How does a binder grip a surface where greasy side chains lie among charged and polar ones? It must cover the former while leaving the latter with water or hydrogen-bond partners. This site, on a DUF4936 family protein from Polynucleobacter, poses that problem across a helix, a loop and a strand.

Target: MTLYVYFKFFVSDHPMIAGSIREMQEQLLLEYPSLNCDLLKRPHADEEGRETWMEVYRGVASEPSQFIERLKELAFKNDLPQPRRNEIFISID

Starting nanobody: EVQLVESGGGLVQPGGSLRLSCAASGRLFSNYISGWFRQAPGKGRELVASISSSGSLTYYPDSVEGRFTISRDNAKRMVYLQMNSLRAEDTAVYYCAATAPAYTTGAYAYWGQGTQVTVSS

The predicted pose of the binder on its target:
Amino acid sequence: MTLYVYFKFFVSDHPMIAGSIREMQEQLLLEYPSLNCDLLKRPHADEEGRETWMEVYRGVASEPSQFIERLKELAFKNDLPQPRRNEIFISID
Amino acid sequence: EVQLVESGGGLVQPGGSLRLSCAASGRLFSNYISGWFRQAPGKGRELVASISSSGSLTYYPDSVEGRFTISRDNAKRMVYLQMNSLRAEDTAVYYCAATAPAYTTGAYAYWGQGTQVTVSS
């Protein structure tokens, strides 16, 4: 199962966001030893100047609701841009 | 590539203490999250402590919180686990482990061979 979390924002509103997300993801890696994280973005901002970033989480155990709730808690503590959109995908096989 | 070697296991009485050491060889140890896992006979491997690459963040499950302390010395390429107030249920093989570098793949890619800890009167 893979969780995708993405959001649009103006970088000037969140100048330290990359560091904040990396610290959040490091904390999650400490708590979830099967977890894999990634942080991606679209190559260009939209016509309004907003960037789109995407967090990727793999290796969440059989209890993904606990992970999603913990992720929501940490995202709030780090004042990450809102709204955050979640999409869950599973392997076809 | 990182190689990990544990030491410091042994037999100890309930209530006693042990300090496990993990020596890392290879490059860029200071870039890796490190952890200690244990596996009792007939049970799955479980995380008992983890520490961020800088050493600034730690995590402990409830079963060992307040009794175990993880630390690291990046200059010496060492990770330590101080175990206090040991109980019979702490008896297990203890493994040192480290993540792959950066935010790419796999939480814990490198594992030591393990060291036995036995808590018995």
């Amino acid at each position: 199962m893979t969780l995708y979390v993405y959001f649009k924002f103006f970088v000037s509103d969140h100048p330290m966001i990359a560091g904040s997300i990396r610290e959040m993801q490091e904390q999650l890696l400490l708590e979830y030893p099967s977890l894999n994280c990634d942080l991606l973005k679209r190559p260009h901002a939209d016509e309004e100047g907003r960037e789109t970033w995407m967090e990727v989480y793999r290796g969440v155990a059989s209890e993904p609701s606990q992970f999603i709730e913990r992720l929501k808690e940490l995202a709030f503590k780090n004042d990450l841009p809102q709204p955050r959109r979640n999409e869950i995908f599973i392997s076809i096989d | 590539e990182v190689q990990l070697v544990e030491s410091g296991g042994g037999l100890v009485q309930p209530g006693g203490s042990l300090r496990l050491s993990c020596a890392a060889s290879g490059r860029l140890f200071s870039n890796y999250i490190s952890g200690w896992f244990r596996q009792a006979p007939g049970k799955g491997r479980e995380l008992v402590a983890s520490i961020s690459s800088s050493g600034s963040l730690t995590y402990y499950p409830d079963s060992v919180e307040g009794r175990f302390t993880i630390s690291r010395d990046n200059a010496k390429r060492m990770v330590y686990l101080q175990m206090n107030s040991l109980r019979a249920e702490d008896t297990a093989v203890y493994y040192c482990a480290a993540t792959a570098p950066a935010y790419t793949t796999g939480a814990y890619a490198y594992w030591g061979q393990g060291t036995q800890v036995t808590v018995s009167s």

All structures and binding effects described here are computational predictions, not measurements. Numbering is sequential along each chain, not by an antibody scheme. Mutations are always in the binder, and each candidate is compared with the parent sequence, the best design so far.

## Candidate 1

Would Ile33Leu help or hurt the interaction?

Result: Neither, really, as predicted. Both isomers of this CDR1 residue rest against target Glu26, Leu29 and Leu30, and binder Leu57 now also meets target Leu30. The parent stays.

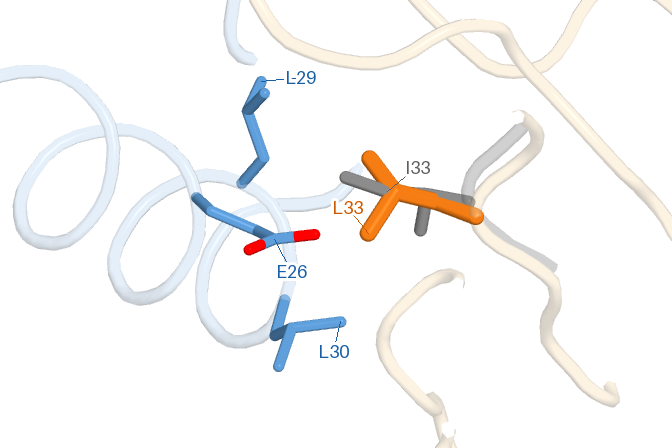
Ile33Leu beside target Glu26, Leu29 and Leu30, with the old side chain gray, the new one orange and target residues blue. These views use one predicted model apiece and draw its polar contacts as dashes; only those that persist from model to model count as bonds in the text.

## Candidate 2

Is the Tyr59Lys variant a stronger or weaker binder than the parent sequence?

Result: Weaker, by prediction. The CDR2 tyrosine lies against target Leu30 and Glu31, while the variant cannot be placed reliably. Lysine could pair with glutamate, but probably covers the leucine less well than a ring.

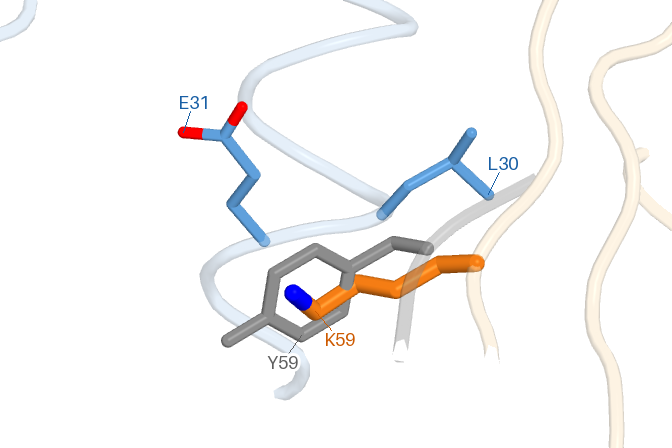
Tyr59Lys with target Leu30 and Glu31.

## Candidate 3

Is Tyr108Trp deleterious to binding?

Result: Yes, it is predicted to be. The CDR3 tyrosine sits against target Pro33, and with tryptophan the binding geometry becomes uncertain. Aromatic rings suit proline, but this one may be too large.

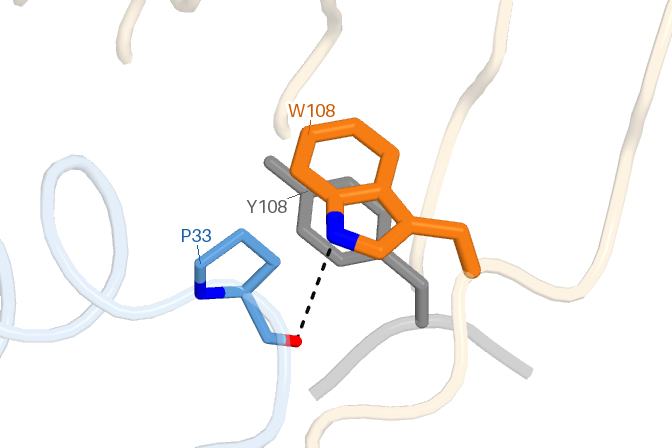
Tyr108Trp with target Pro33.

## Candidate 4

Would Thr58Ser + Tyr103His + Thr105Val + Tyr108His help or hurt?

Result: Hurt badly, in the model. The parent's two tyrosines contact target Gln25 and Pro33, and its threonines graze target Leu30 and Asn36. No dependable complex emerges. Smaller, more polar rings may pack poorly, but no mutation can be singled out.

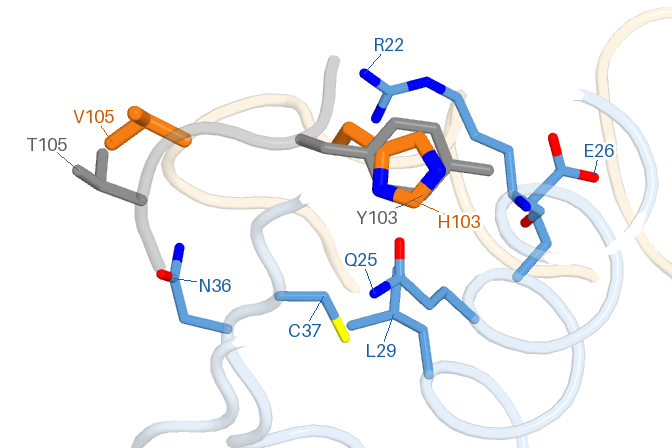
Tyr103His and Thr105Val with target Gln25, Asn36 and their neighbors.

## Candidate 5

Is Ile33Leu + Ser50Arg stronger or weaker than the parent?

Result: Much weaker, as computed. Binder Ser50 in CDR2 touches target Leu30 and hydrogen-bonds to its backbone; the variant has no trustworthy placement. Since Ile33Leu alone is neutral, the likely cause is arginine crowding a small residue's space.

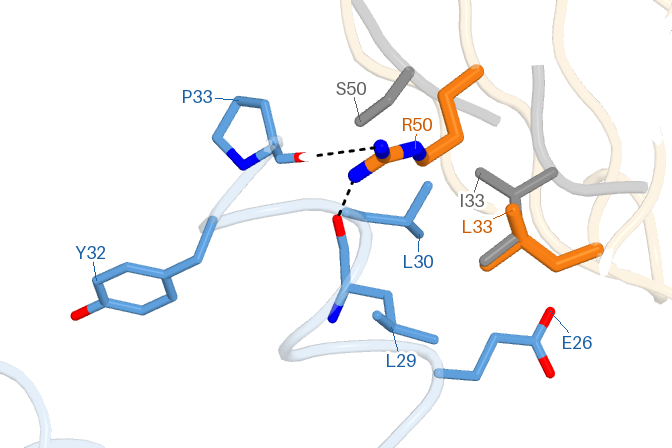
Ile33Leu + Ser50Arg with target Glu26, Leu29, Leu30 and Pro33.

## Candidate 6

Is Ser52Gly + Tyr108Arg deleterious?

Result: Yes, the prediction is unfavorable. In CDR2, serine's contact with target Glu26 dwindles to glycine brushing Glu23 and Glu26. Arginine loses the tyrosine's hold on target Pro33, and the binder sits differently. Either loss could contribute.

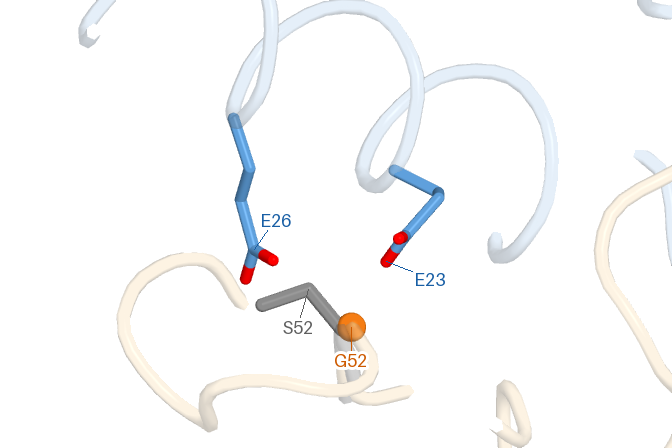
Ser52Gly with target Glu23 and Glu26, the old binder overlaid on the new pose.

## Candidate 7

Would Thr105Ala + Ala107Gly help or hurt?

Result: Neither; predicted binding is similar. In CDR3, binder residue 105 goes from grazing target Asn36 to grazing Leu29 and Leu35 through Cys37. Residue 107 trades packing against target Pro33 and Ser34 for light contact with Pro33 and Leu35. Neither original side chain seems essential, and the parent stays.

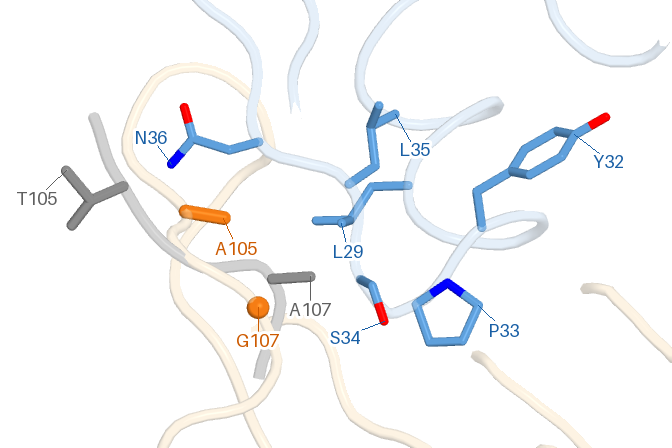
Thr105Ala + Ala107Gly with target Leu29 and Tyr32 through Asn36.

## Candidate 8

Is Phe29Ser + Ser53Val + Thr104Leu + Ala107Gly stronger or weaker?

Result: About on par in the model. Where threonine only skims target Cys37, binder Leu104 meets Arg22, Gln25 and Cys37 and bonds to the Cys37 backbone. Binder Val53 keeps serine's backbone hydrogen bond to target Glu26, position 29 stays off the target, and Gly107 loosens contact with target Pro33. The added contacts bring no net gain, so the parent stays.

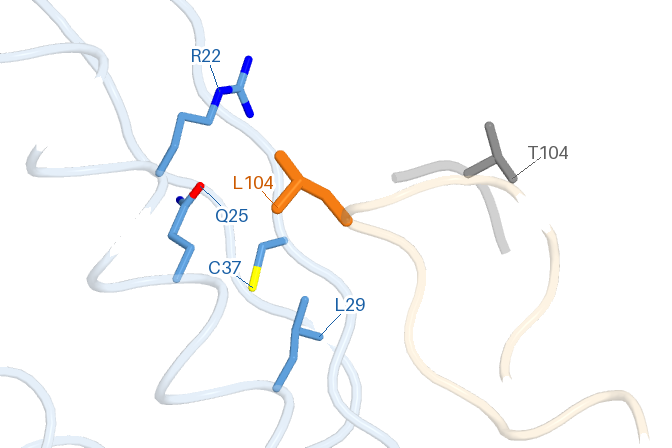
Thr104Leu with target Arg22, Gln25, Leu29 and Cys37, the old binder overlaid on the new pose.

## Candidate 9

Is Thr99Arg deleterious?

Result: No; it is predicted to be advantageous. This CDR3 threonine has no lasting target contact, whereas arginine hydrogen-bonds to the backbone of target Pro33 and Leu35. Its length and donor groups plausibly suit the loop's carbonyls. This becomes the parent sequence.

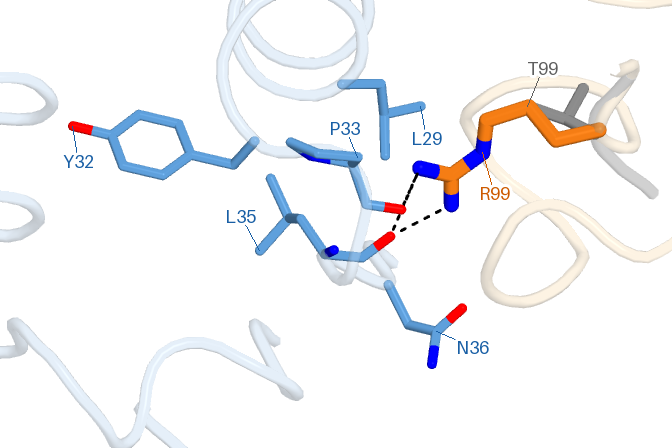
Thr99Arg with target Pro33, Leu35 and Asn36.

## Candidate 10

Would Thr104Ser + Thr105Ala help or hurt?

Result: Neither, by prediction. Before and after, binder position 104 has no persistent contact and 105 only brushes target Asn36, so trimming them probably costs little. The parent is kept.

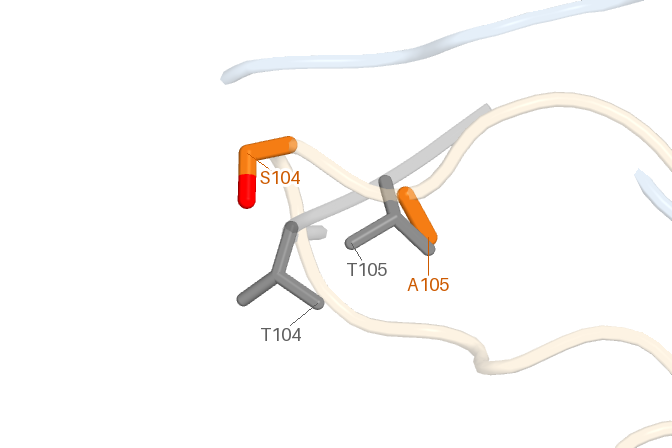
Thr104Ser + Thr105Ala, with no target residue close enough to draw.

## Candidate 11

Is Ser52Leu + Thr104Ser + Gly106Pro + Ala107Gly stronger or weaker?

Result: Stronger, as modelled. Binder Leu52 keeps the contact with target Glu26 and adds Leu30, which binder Leu57 also reaches as Ile33 withdraws. Pro106 gives up glycine's backbone hydrogen bond to target Asn36 and, like Ser104, merely grazes it. Gly107 stays lightly against the target loop. Hydrophobic cover for target Leu30 is a plausible but unisolated cause. All four mutations carry forward.

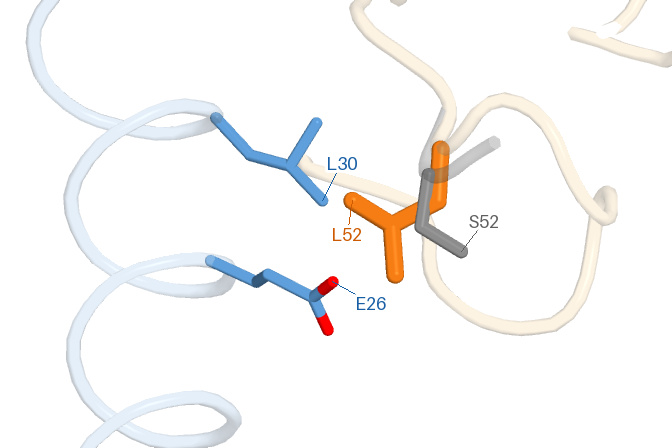
Ser52Leu with target Glu26 and Leu30.

## Candidate 12

Is Ile33Thr + Leu52Phe + Thr58Ile + Tyr103Leu deleterious?

Result: Yes, severely so in the prediction. On the binder, Thr33 loses isoleucine's packing against target Leu29, Phe52 misses target Leu30, and Leu57 leaves target Gln27. Position 58 still only grazes target Leu30. Residue 103 shifts from target Asn36, Cys37 and Asp38 to Glu26, Leu29 and a backbone bond with Cys37. Poorer cover of the helix leucines may be responsible.

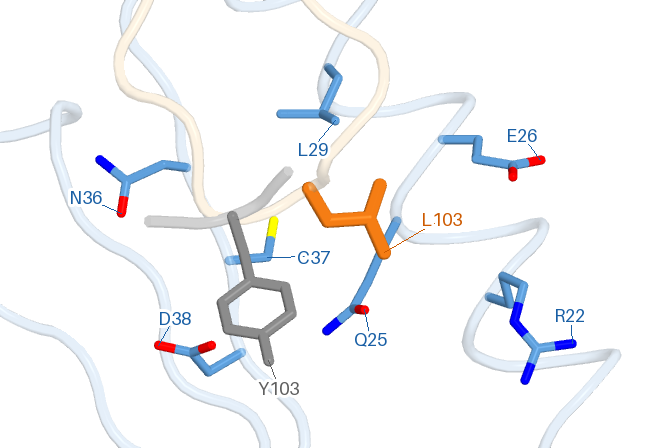
Tyr103Leu with target Glu26, Leu29 and Asn36 through Asp38.

## Candidate 13

Would Gly107Pro + Tyr108Leu help or hurt?

Result: Hurt greatly, as computed. Leucine loses the tyrosine's contact with target Pro33, and proline meets target Asn36 instead of skimming the loop. Binder Arg99 and Ala102 gain contacts with target Pro33 and Asn36, respectively, while Tyr103 leaves target Asp38. The missing ring, a stiffer CDR3, or both may matter.

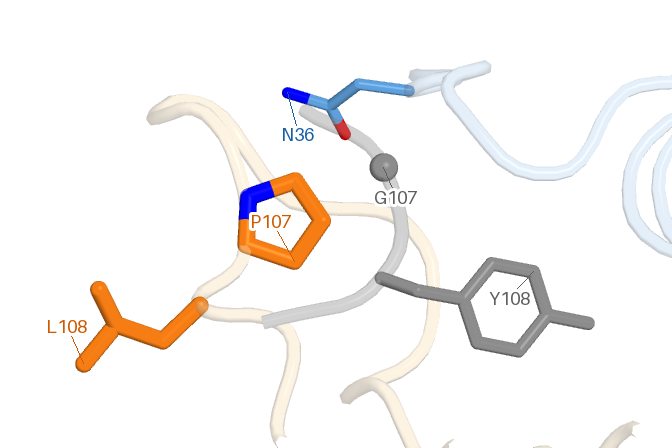
Gly107Pro + Tyr108Leu with target Asn36, the old binder overlaid on the new pose.

## Candidate 14

Is Leu57Ile + Thr58Ile + Gly107Leu + Tyr108Phe stronger or weaker?

Result: Far weaker, by prediction. In the parent, positions 57 and 58 face the target helix, and 107 and 108 the loop around target Pro33. The variant settles into no reliable arrangement. Added bulk may interfere, though the cause is unresolved.

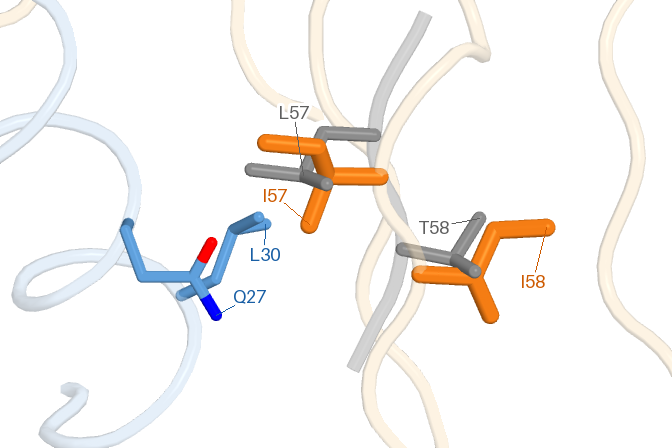
Leu57Ile and Thr58Ile with target Gln27 and Leu30.

## Candidate 15

Is Phe29Ser + Pro101Asp deleterious?

Result: No; the model finds it advantageous. Neither position, in CDR1 and CDR3 respectively, holds the target before or after. Elsewhere, binder Tyr32 gains target Leu29, Ile33 regains target Leu30, and Arg99 swaps its bond to the target Pro33 backbone for one to Asn36. The effect seems indirect, perhaps through loop shape. Both mutations carry forward.

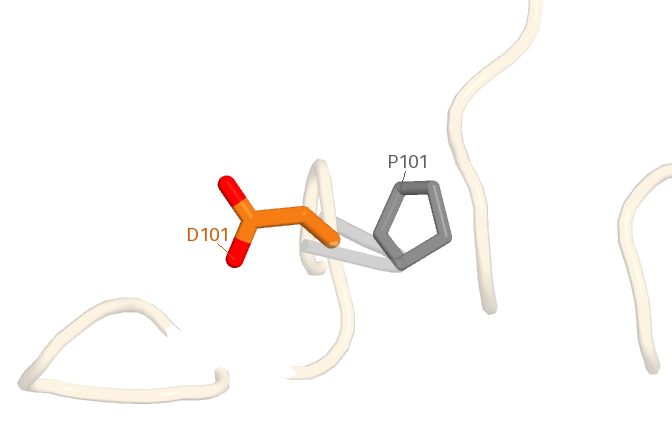
Pro101Asp, with no target residue near enough to show.

## Candidate 16

Would Leu57Ile + Tyr108Phe help or hurt?

Result: Hurt, as predicted. In CDR2, isoleucine keeps target Leu30 but loses Gln27, while phenylalanine still meets target Pro33. The altered branching or the missing hydroxyl could be responsible.

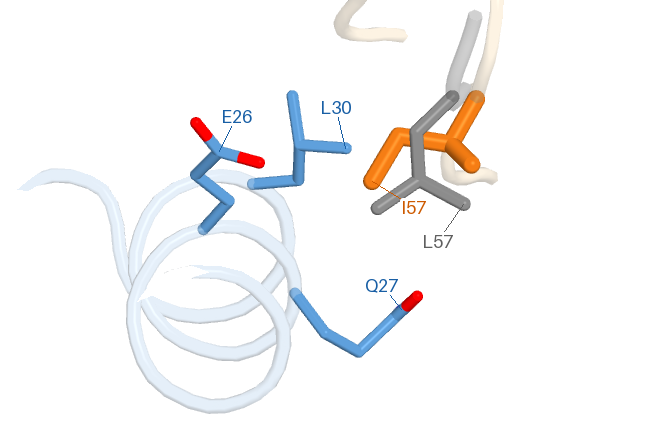
Leu57Ile with target Glu26, Gln27 and Leu30.

## Candidate 17

Is Tyr32Phe stronger or weaker than the parent?

Result: Neither; it is computed to be about on par. The CDR1 ring keeps target Leu29 and adds Glu26, while binder Ser104 loses a backbone hydrogen bond to target Asn36. The hydroxyl appears dispensable, and the parent stays.

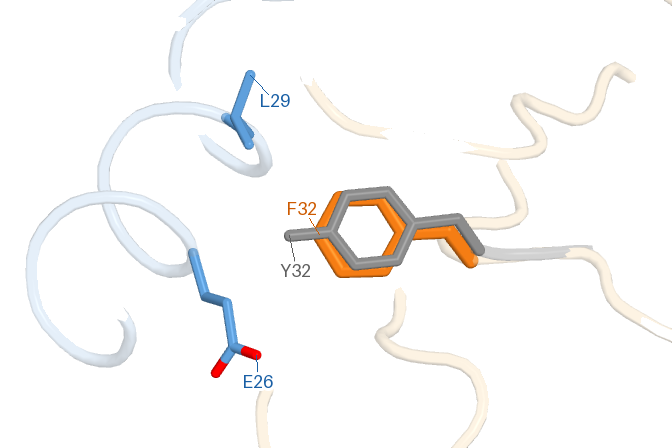
Tyr32Phe with target Glu26 and Leu29.

## What the target wants

The best design is candidate 15, carrying Phe29Ser + Ser52Leu + Thr99Arg + Pro101Asp + Thr104Ser + Gly106Pro + Ala107Gly. It is predicted to bind far better than the start, with a confidently modelled interface.

Final sequence: EVQLVESGGGLVQPGGSLRLSCAASGRLSSNYISGWFRQAPGKGRELVASILSSGSLTYYPDSVEGRFTISRDNAKRMVYLQMNSLRAEDTAVYYCAARADAYSTPGYAYWGQGTQVTVSS

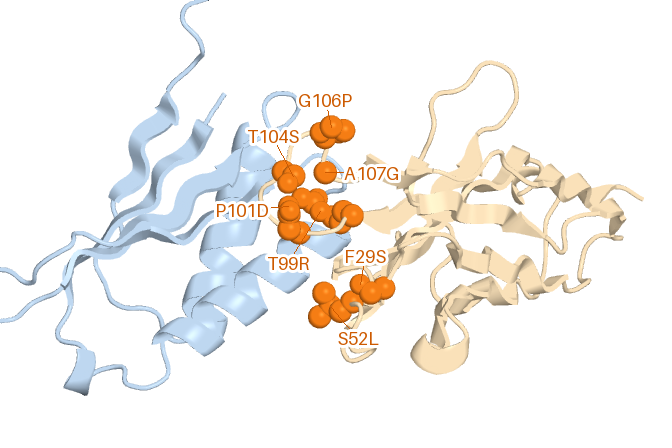
The final complex, with the target pale blue, the binder pale orange and the changed side chains as orange spheres.

The predictions favor hydrophobic cover for target Leu29 and Leu30, supplied by a ring at binder position 32, aliphatic residues at 33, 52 and 57, and Tyr59. Binder Ser50 adds a small hydrogen-bond donor for the target Leu30 backbone. Target Pro33 is best served by binder Tyr108, alongside framework Phe37 and Leu47.

The target's loop and strand call for polar partners. Binder Arg99, the one individually demonstrated gain in these predictions, bonds to the target Leu35 backbone and Asn36. Binder Ser104 and Thr105 also bond to Asn36, and Ala102 pairs with the target Cys37 backbone, although the side chains at 104 and 105 tolerate change.

The predictions argue against arginine at binder position 50, lysine at 59 and replacing Tyr108. Every candidate altering 108 fares worse, though only tryptophan is tested alone. Proline or leucine at 107 is also suspect, on evidence from combined mutations only.